# Varying an antibody against a molybdopterin synthase sulfur carrier subunit

The surface this antibody Fv covers combines helices, a short stretch of strand and neighbouring loops, with a lysine set among nonpolar and polar side chains. It belongs to the molybdopterin synthase sulfur carrier subunit from Fungi incertae sedis. All structures and binding outcomes here are computed predictions, and none comes from an experiment.

Target: MPHFTVLYFASAKDASKTDSDKFEWVEGITSQDLSQLLLDRHPALATVLKTSMFAVNMEYMDQDQAWTVQPGDEIAIIPPVSGG

Starting antibody: VH: QVQLQQSGAELMKPGASVKISCKATGYTSPLNFMEWVKQRPGHGLEWIGEIDMYDLVPHYNEKFKGKATFTADKSSNTAYMQLSSLTSEDSAVYYCARELVFNGNQIMYWGQGTSVTVSS VL: DIKMTQSPSSMYASLGERVTITCKASQDIYRFLNWFQQKPGKSPKTLIYRASKLMDGVPSRFSGSGSGQDYSLTISSLEYEDMGIYYCLQNLALPYTFGSGTKLEIK

Predicted starting complex, target first:
């Protein structure tokens, strides 16, 4: 069964109380579906996600457009930091 | 597109309570919030608070705790703000604004406003 | 609370003039700054989000810039329809806080 991984940094790690989660991958999962999955598992992430960026396999994603999750992706939740 | 329809103007007596509705239609996000904003003549915009439309948890500006109460009906995508113990200081236009979040971008769409007038 | 200091409070400008309005936050807000326009008798309208991103349907003469604590809204060539009050808002942290507004009048 294919999976993808979410990695939590800084206040995202504090809100989720874990370093990472593993999710089942289903074809067609978008960045919006991902937000839903994260909220379902960790409701405390809501305020952190308001201001967090996603990085997929160490590359920041375009904040203006939805993107799709691929099997085996490692998706980082990155709250705001200076120097970006 | 995103549209917000607020309930109509209210003429109220001091000490009464009023409930303003704000119905949202159109495109959405799992991360969506209804913001509430007060505008008095000659005063700027003042954030009253918000309600998370996912889990219905409200967050209030401390200045409005005890004055404003937020509720919502997820099935109709409608948010409500109740103002209690009305005084002349509560006479204002009240806006709802829908905040949709995409990848840390927070985009606000404004309702048309609801005028509340508290008679002296 | 994050304080937003907006300036000027009001201004007169001529058609075609370049107009700049500024907001200063009391701390770094990481570009979580919005600009709204309110025309007389109307509700606010979002012009710019995330400091520099232009809402669909907003004329390209509007632009936003800044980072850290210092942000600005620029109208490259003023038009009659731009008259109104402009507000900034930080939406990094609760409570959200607005600037005091800038009333833009045309000579």
């Amino acid at each position: 069964m294919p999976h993808f991984t979410v990695l939590y940094f800084a206040s995202a790690k504090d809100a989720s109380k874990t370093d990472s989660d593993k999710f089942e991958w289903v074809e067609g999962i978008t960045s919006q579906d991902l937000s839903q999955l994260l909220l379902d598992r960790h409701p405390a992430l809501a305020t952190v996600l308001k201001t967090s960026m996603f990085a997929v396999n160490m590359e920041y994603m375009d904040q203006d457009q939805a993107w799709t999750v691929q099997p085996g992706d490692e998706i980082a939740i990155i709250p705001p930091v200076s120097g970006g | 597109q995103v549209q917000l329809q607020q309930s109509g103007a209210e003429l109220m007596k001091p000490g009464a309570s009023v409930k303003i509705s704000c119905k949202a239609t159109g495109y959405t996000s799992p991360l969506n919030f209804m913001e509430w904003v007060k505008q008095r003549p000659g005063h700027g915009l003042e954030w009253i608070g918000e309600i998370d439309m996912y889990d219905l948890v409200p967050h209030y500006n401390e200045k409005f705790k005890g004055k404003a109460t937020f509720t919502a009906d997820k099935s109709s995508n409608t948010a409500y703000m109740q103002l209690s113990s009305l005084t002349s200081e509560d006479s204002a236009v009240y806006y709802c604004a829908r905040e949709l979040v995409f990848n840390g971008n927070q985009i606000m769409y404004w309702g048309q406003g609801t005028s509340v007038t508290v008679s002296s | 609370d994050i304080k937003m200091t907006q300036s000027p409070s009001s201004m007169y400008a001529s058609l075609g003039e370049r107009v700049t309005i500024t907001c200063k936050a009391s701390q770094d807000i990481y570009r979580f700054l919005n600009w709204f326009q309110q025309k007389p008798g109307k509700s606010p309208k979002t012009l710019i989000y995330r400091a520099s991103k232009l809402m669909d349907g907003v004329p390209s003469r509007f632009s936003g810039s800044g980072s850290g604590q210092d942000y600005s809204l620029t109208i490259s060539s003023l038009e009659y329809e731009d008259m109104g009050i402009y507000y900034c808002l930080q939406n990094l942290a609760l409570p959200y806080t607005f600037g005091s507004g800038t009333k833009l009048e045309i000579k």

Numbering runs sequentially along each chain, not by an antibody scheme. Each mutant is made from and compared with the reference, the best design so far.

## 1. Heavy-chain position 29

The first substitution is S to Y at position 29, where CDR-H1 grazes target Q32. Predicted binding is about the same, so the reference stands. The ring rests against Q32 and heavy-chain Y54 gains packing on target Q36, but light-chain R50 loses its hydrogen bond to target Q63. These changes may cancel.

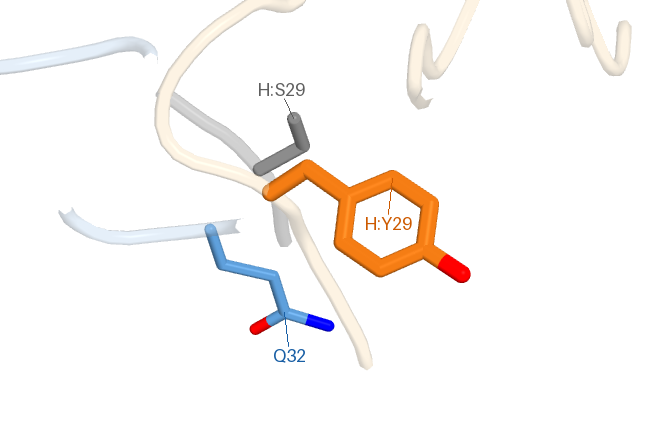
Heavy-chain S (gray) to Y (orange) at position 29, with target Q32 (blue). Throughout, dashed lines are the polar contacts of just the one model drawn; the discussion ignores those that don't recur across predictions.

## 2. Heavy-chain position 33

F to Y at position 33 adds a hydroxyl to a CDR-H1 ring that lies against target K50. The mutant is a poorer predicted binder. It cannot be placed reliably, but the hydroxyl may lack room or a partner.

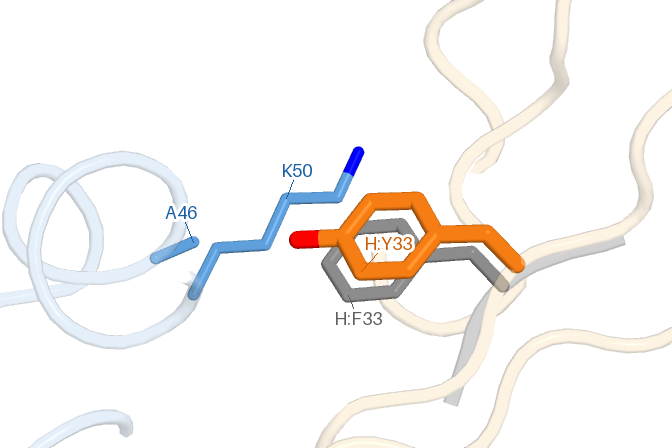
Heavy-chain F to Y at position 33, with target A46 and K50.

## 3. Heavy-chain position 54

Y54 in CDR-H2 hydrogen-bonds to target Q36 and D40 and leans on L39. Changing Y to L at position 54 gives a poorer predicted binder. Its contacts are uncertain, though leucine plausibly covers this helix less well than a flat ring.

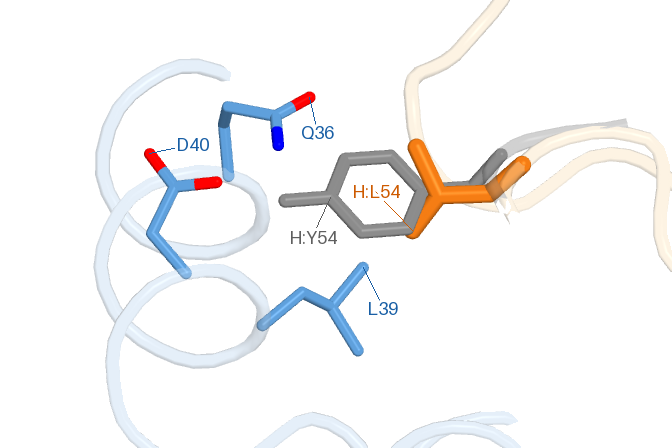
Heavy-chain Y to L at position 54, with target Q36, L39 and D40.

## 4. Heavy-chain position 106

Q to W at position 106 enlarges a CDR-H3 residue that brushes target K50 and T51. The result is a far poorer predicted binder, with no dependable placement. The indole may be too bulky here.

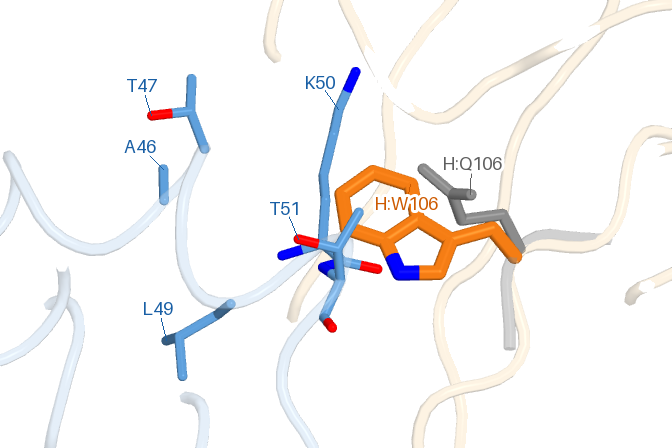
Heavy-chain Q to W at position 106, overlaid on the reference pose, with target L49, K50 and T51.

## 5. Heavy-chain position 106

Q to K at position 106 puts a positive charge at the same light contact with target K50 and T51. This mutant is a far poorer predicted binder. Repulsion from K50 is a possible cause, but the structure is too uncertain to show it.

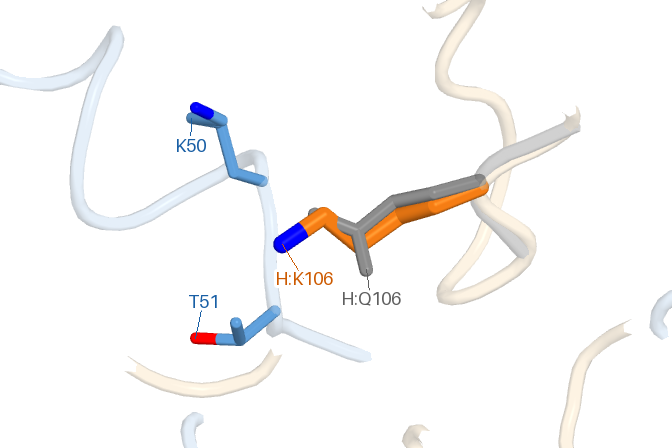
Heavy-chain Q to K at position 106, with target K50 and T51.

## 6. Heavy-chain position 31

L to M at position 31 alters a CDR-H1 side chain nestled against target L39 and L49. A poorer predicted binder results, its contacts unresolved. Branched leucine may fit this nonpolar patch better than a longer, flexible chain.

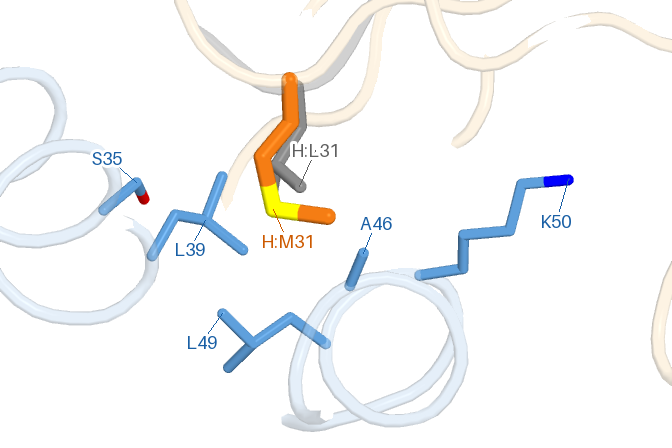
Heavy-chain L to M at position 31, with target L39, A46 and L49.

## 7. Heavy-chain position 33

F to I at position 33 replaces the ring beside target K50 with a branched aliphatic group. The mutant is a far poorer predicted binder and has no trustworthy pose. Together with the tyrosine result, this suggests a need for a flat, wholly nonpolar side chain.

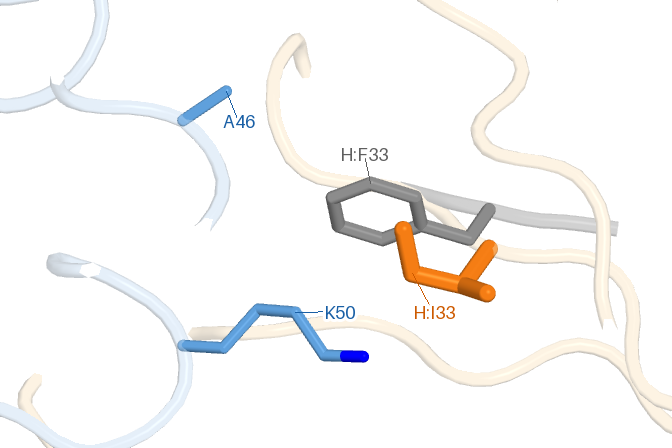
Heavy-chain F to I at position 33, with target A46 and K50.

## 8. Light-chain position 28

D to T at position 28 removes a charge from a CDR-L1 site with no consistent target contact. This is a better predicted binder and becomes the reference. T28 only skims target G84, while heavy-chain Y54 loses its hydrogen bond to target Q36, so contacts do not explain the gain. Less repulsion near the target's C-terminus is one possibility.

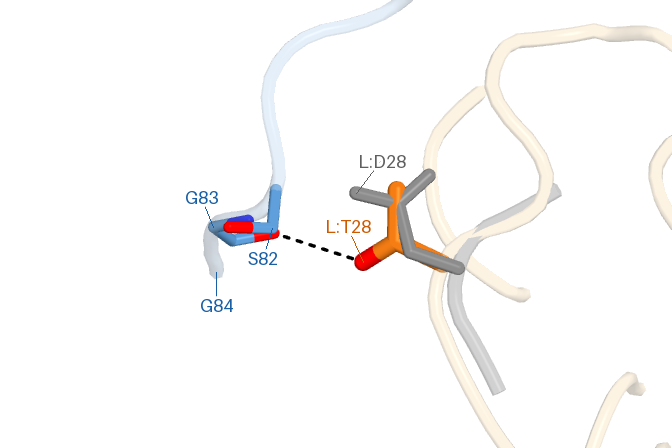
Light-chain D to T at position 28, with target S82, G83 and G84.

## 9. Heavy-chain position 99

E99 in CDR-H3 forms a salt bridge with target K50. With E to L at position 99, predicted binding hardly changes, and glutamate stays. Leucine lies against K50, and heavy-chain Q106 gains a hydrogen bond to that lysine's backbone, perhaps offsetting the lost bridge.

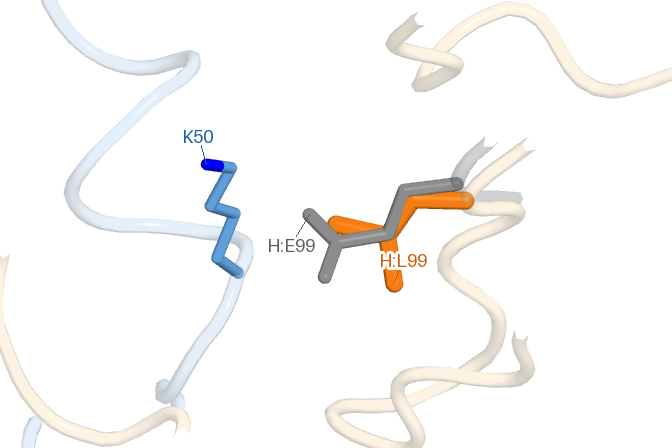
Heavy-chain E to L at position 99, with target K50.

## 10. Heavy-chain position 106

In the reference, Q106 now rests against target K50. Q to E at position 106 keeps its shape but adds a negative charge. The mutant is a far poorer predicted binder, with no reliable pose. Heavy-chain E50 and E99 already pair with the lysine, so another acid may crowd like charges together.

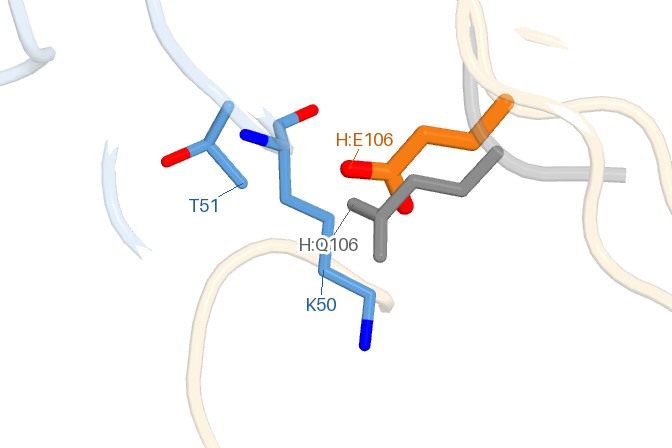
Heavy-chain Q to E at position 106, with target K50 and T51.

## 11. Heavy-chain position 29

S to L at position 29 replaces the serine that grazes target Q32. It yields a better predicted binder, the new reference. Leucine also touches Q32 only lightly, and light-chain R50 loses its hydrogen bond to target Q63. These contacts leave unexplained why leucine helps where tyrosine does not.

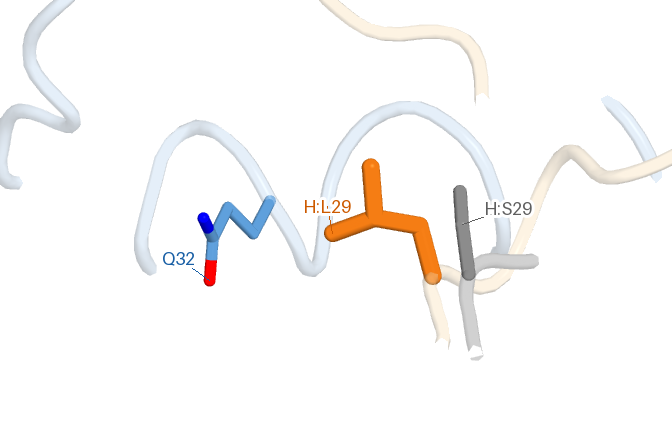
Heavy-chain S to L at position 29, with target Q32.

## 12. Heavy-chain position 54

Y to F at position 54 removes the hydroxyl from a residue that hydrogen-bonds to target D40 and covers Q36 and L39. The mutant is a comparable predicted binder and is not carried forward. Phenylalanine keeps the packing without the bond. Given the leucine result, the ring seems to matter more than the hydroxyl.

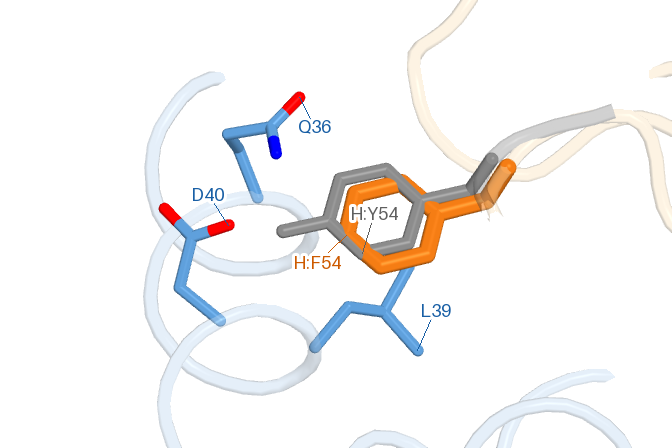
Heavy-chain Y to F at position 54, with target Q36, L39 and D40.

## 13. Heavy-chain position 106

Q to W at position 106 recurs in the updated reference, where glutamine sits against target K50. Again it makes a far poorer predicted binder that cannot be placed with confidence. Taken together, the mutants here suggest a site suited to a neutral side chain of moderate size.

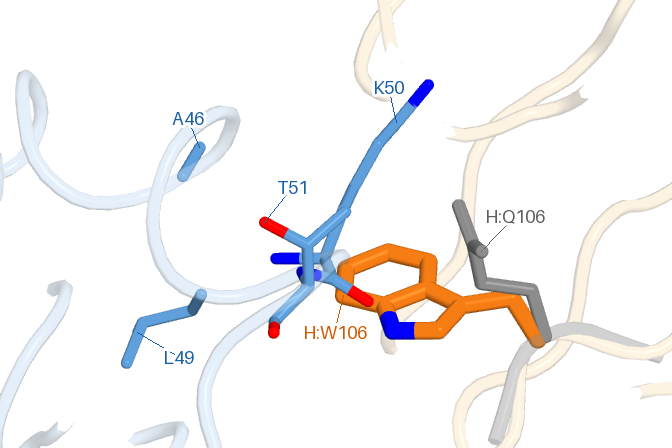
Heavy-chain Q to W at position 106, overlaid on the reference pose, with target A46, L49, K50 and T51.

## 14. Heavy-chain position 31

L to R at position 31 brings a charge to the contact with target L39, A46 and L49. The outcome is a far poorer predicted binder. Arginine meets target S35 and L39 but gives up A46 and L49. Heavy-chain Y54 and F102 also lose their packing on target L39 and S31, respectively. As with methionine, a long chain probably fits badly, and burying a charge may add to the cost.

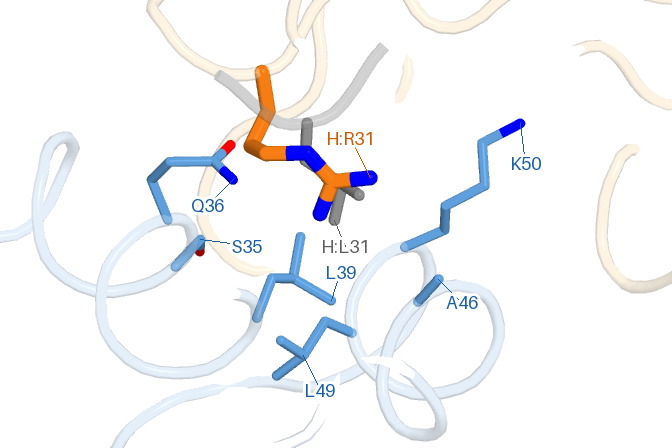
Heavy-chain L to R at position 31, with target S35, L39, A46 and L49.

## 15. Light-chain position 32

F to S at position 32 shrinks a CDR-L1 residue lying against target T51 and P80. This mutant is a poorer predicted binder, and serine scarcely reaches T51. Light-chain L92 gains contact with that threonine. Heavy-chain N103 trades its hold on target F54 for hydrogen bonds to the backbone of Q63 and Q65, while heavy-chain F102 leaves target S31. The rearrangement apparently cannot replace the ring.

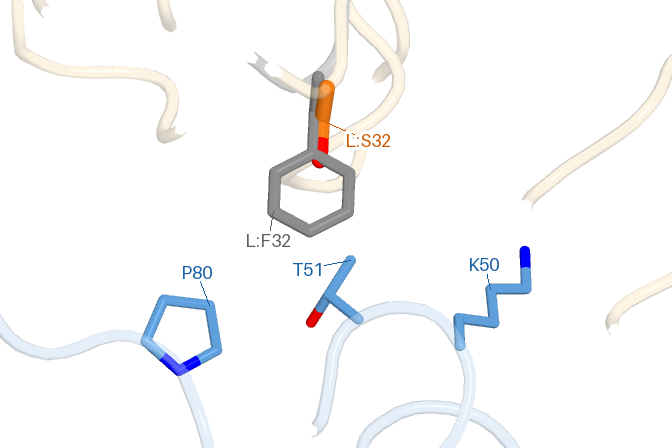
Light-chain F to S at position 32, with target K50, T51 and P80.

## 16. Heavy-chain position 52

D to L at position 52 replaces a CDR-H2 acid in faint contact with target A46. The mutant is a better predicted binder and becomes the reference. Leucine's contact with A46 is just as faint, while light-chain Y30 gains packing on target S82. Removing a charge beside a nonpolar patch may help, though the local contacts offer no clear explanation.

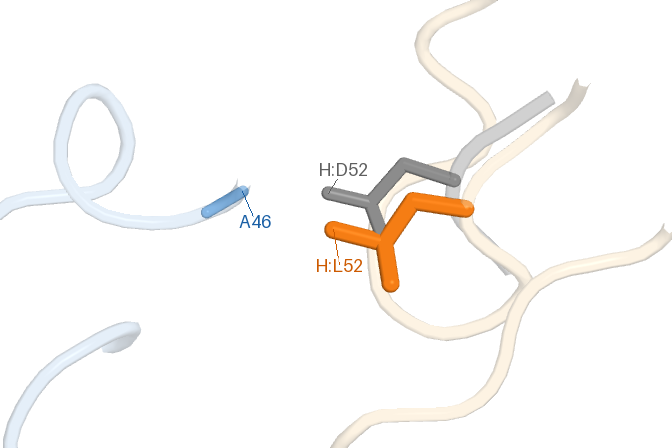
Heavy-chain D to L at position 52, with target A46.

## The final design and what the target favors

The best design carries D to T at light-chain position 28, S to L at heavy-chain position 29 and D to L at heavy-chain position 52. It is a far better predicted binder than the start, and its interface is modelled with confidence.

Final antibody: VH: QVQLQQSGAELMKPGASVKISCKATGYTLPLNFMEWVKQRPGHGLEWIGEILMYDLVPHYNEKFKGKATFTADKSSNTAYMQLSSLTSEDSAVYYCARELVFNGNQIMYWGQGTSVTVSS VL: DIKMTQSPSSMYASLGERVTITCKASQTIYRFLNWFQQKPGKSPKTLIYRASKLMDGVPSRFSGSGSGQDYSLTISSLEYEDMGIYYCLQNLALPYTFGSGTKLEIK

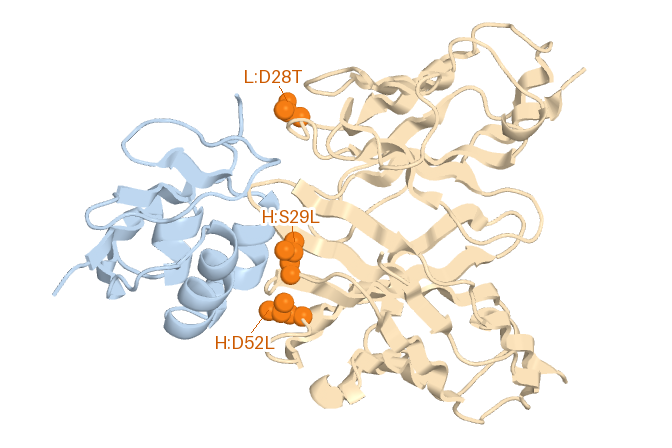
The final complex, with the target pale blue, the antibody pale orange and the substituted side chains as orange spheres.

The predictions favor enclosing target K50. Heavy-chain E35, E50 and E99 pair with its charge, light-chain Y96 hydrogen-bonds to it, and heavy-chain F33, V101 and Q106 line it. Phenylalanine at 33 and glutamine at 106 outperform every replacement tried, whereas 99 tolerates leucine.

Around this centre, they favor leucine at heavy-chain 31 against target L49, an aromatic ring at heavy-chain 54 over target Q36 and L39, and phenylalanine at light-chain 32 against target T51 and P80. Heavy-chain N103, G104 and N105 hydrogen-bond to the target's strand and loops, and light-chain Y30 covers target P80 to S82, though these positions remain untested.

The predicted gains arise where the original side chain makes little contact: leucine at heavy-chain 29 and 52, and threonine at light-chain 28. The predictions argue against adding bulk or charge at heavy-chain 106, putting long or charged side chains at heavy-chain 31, and removing the rings that lie against the target.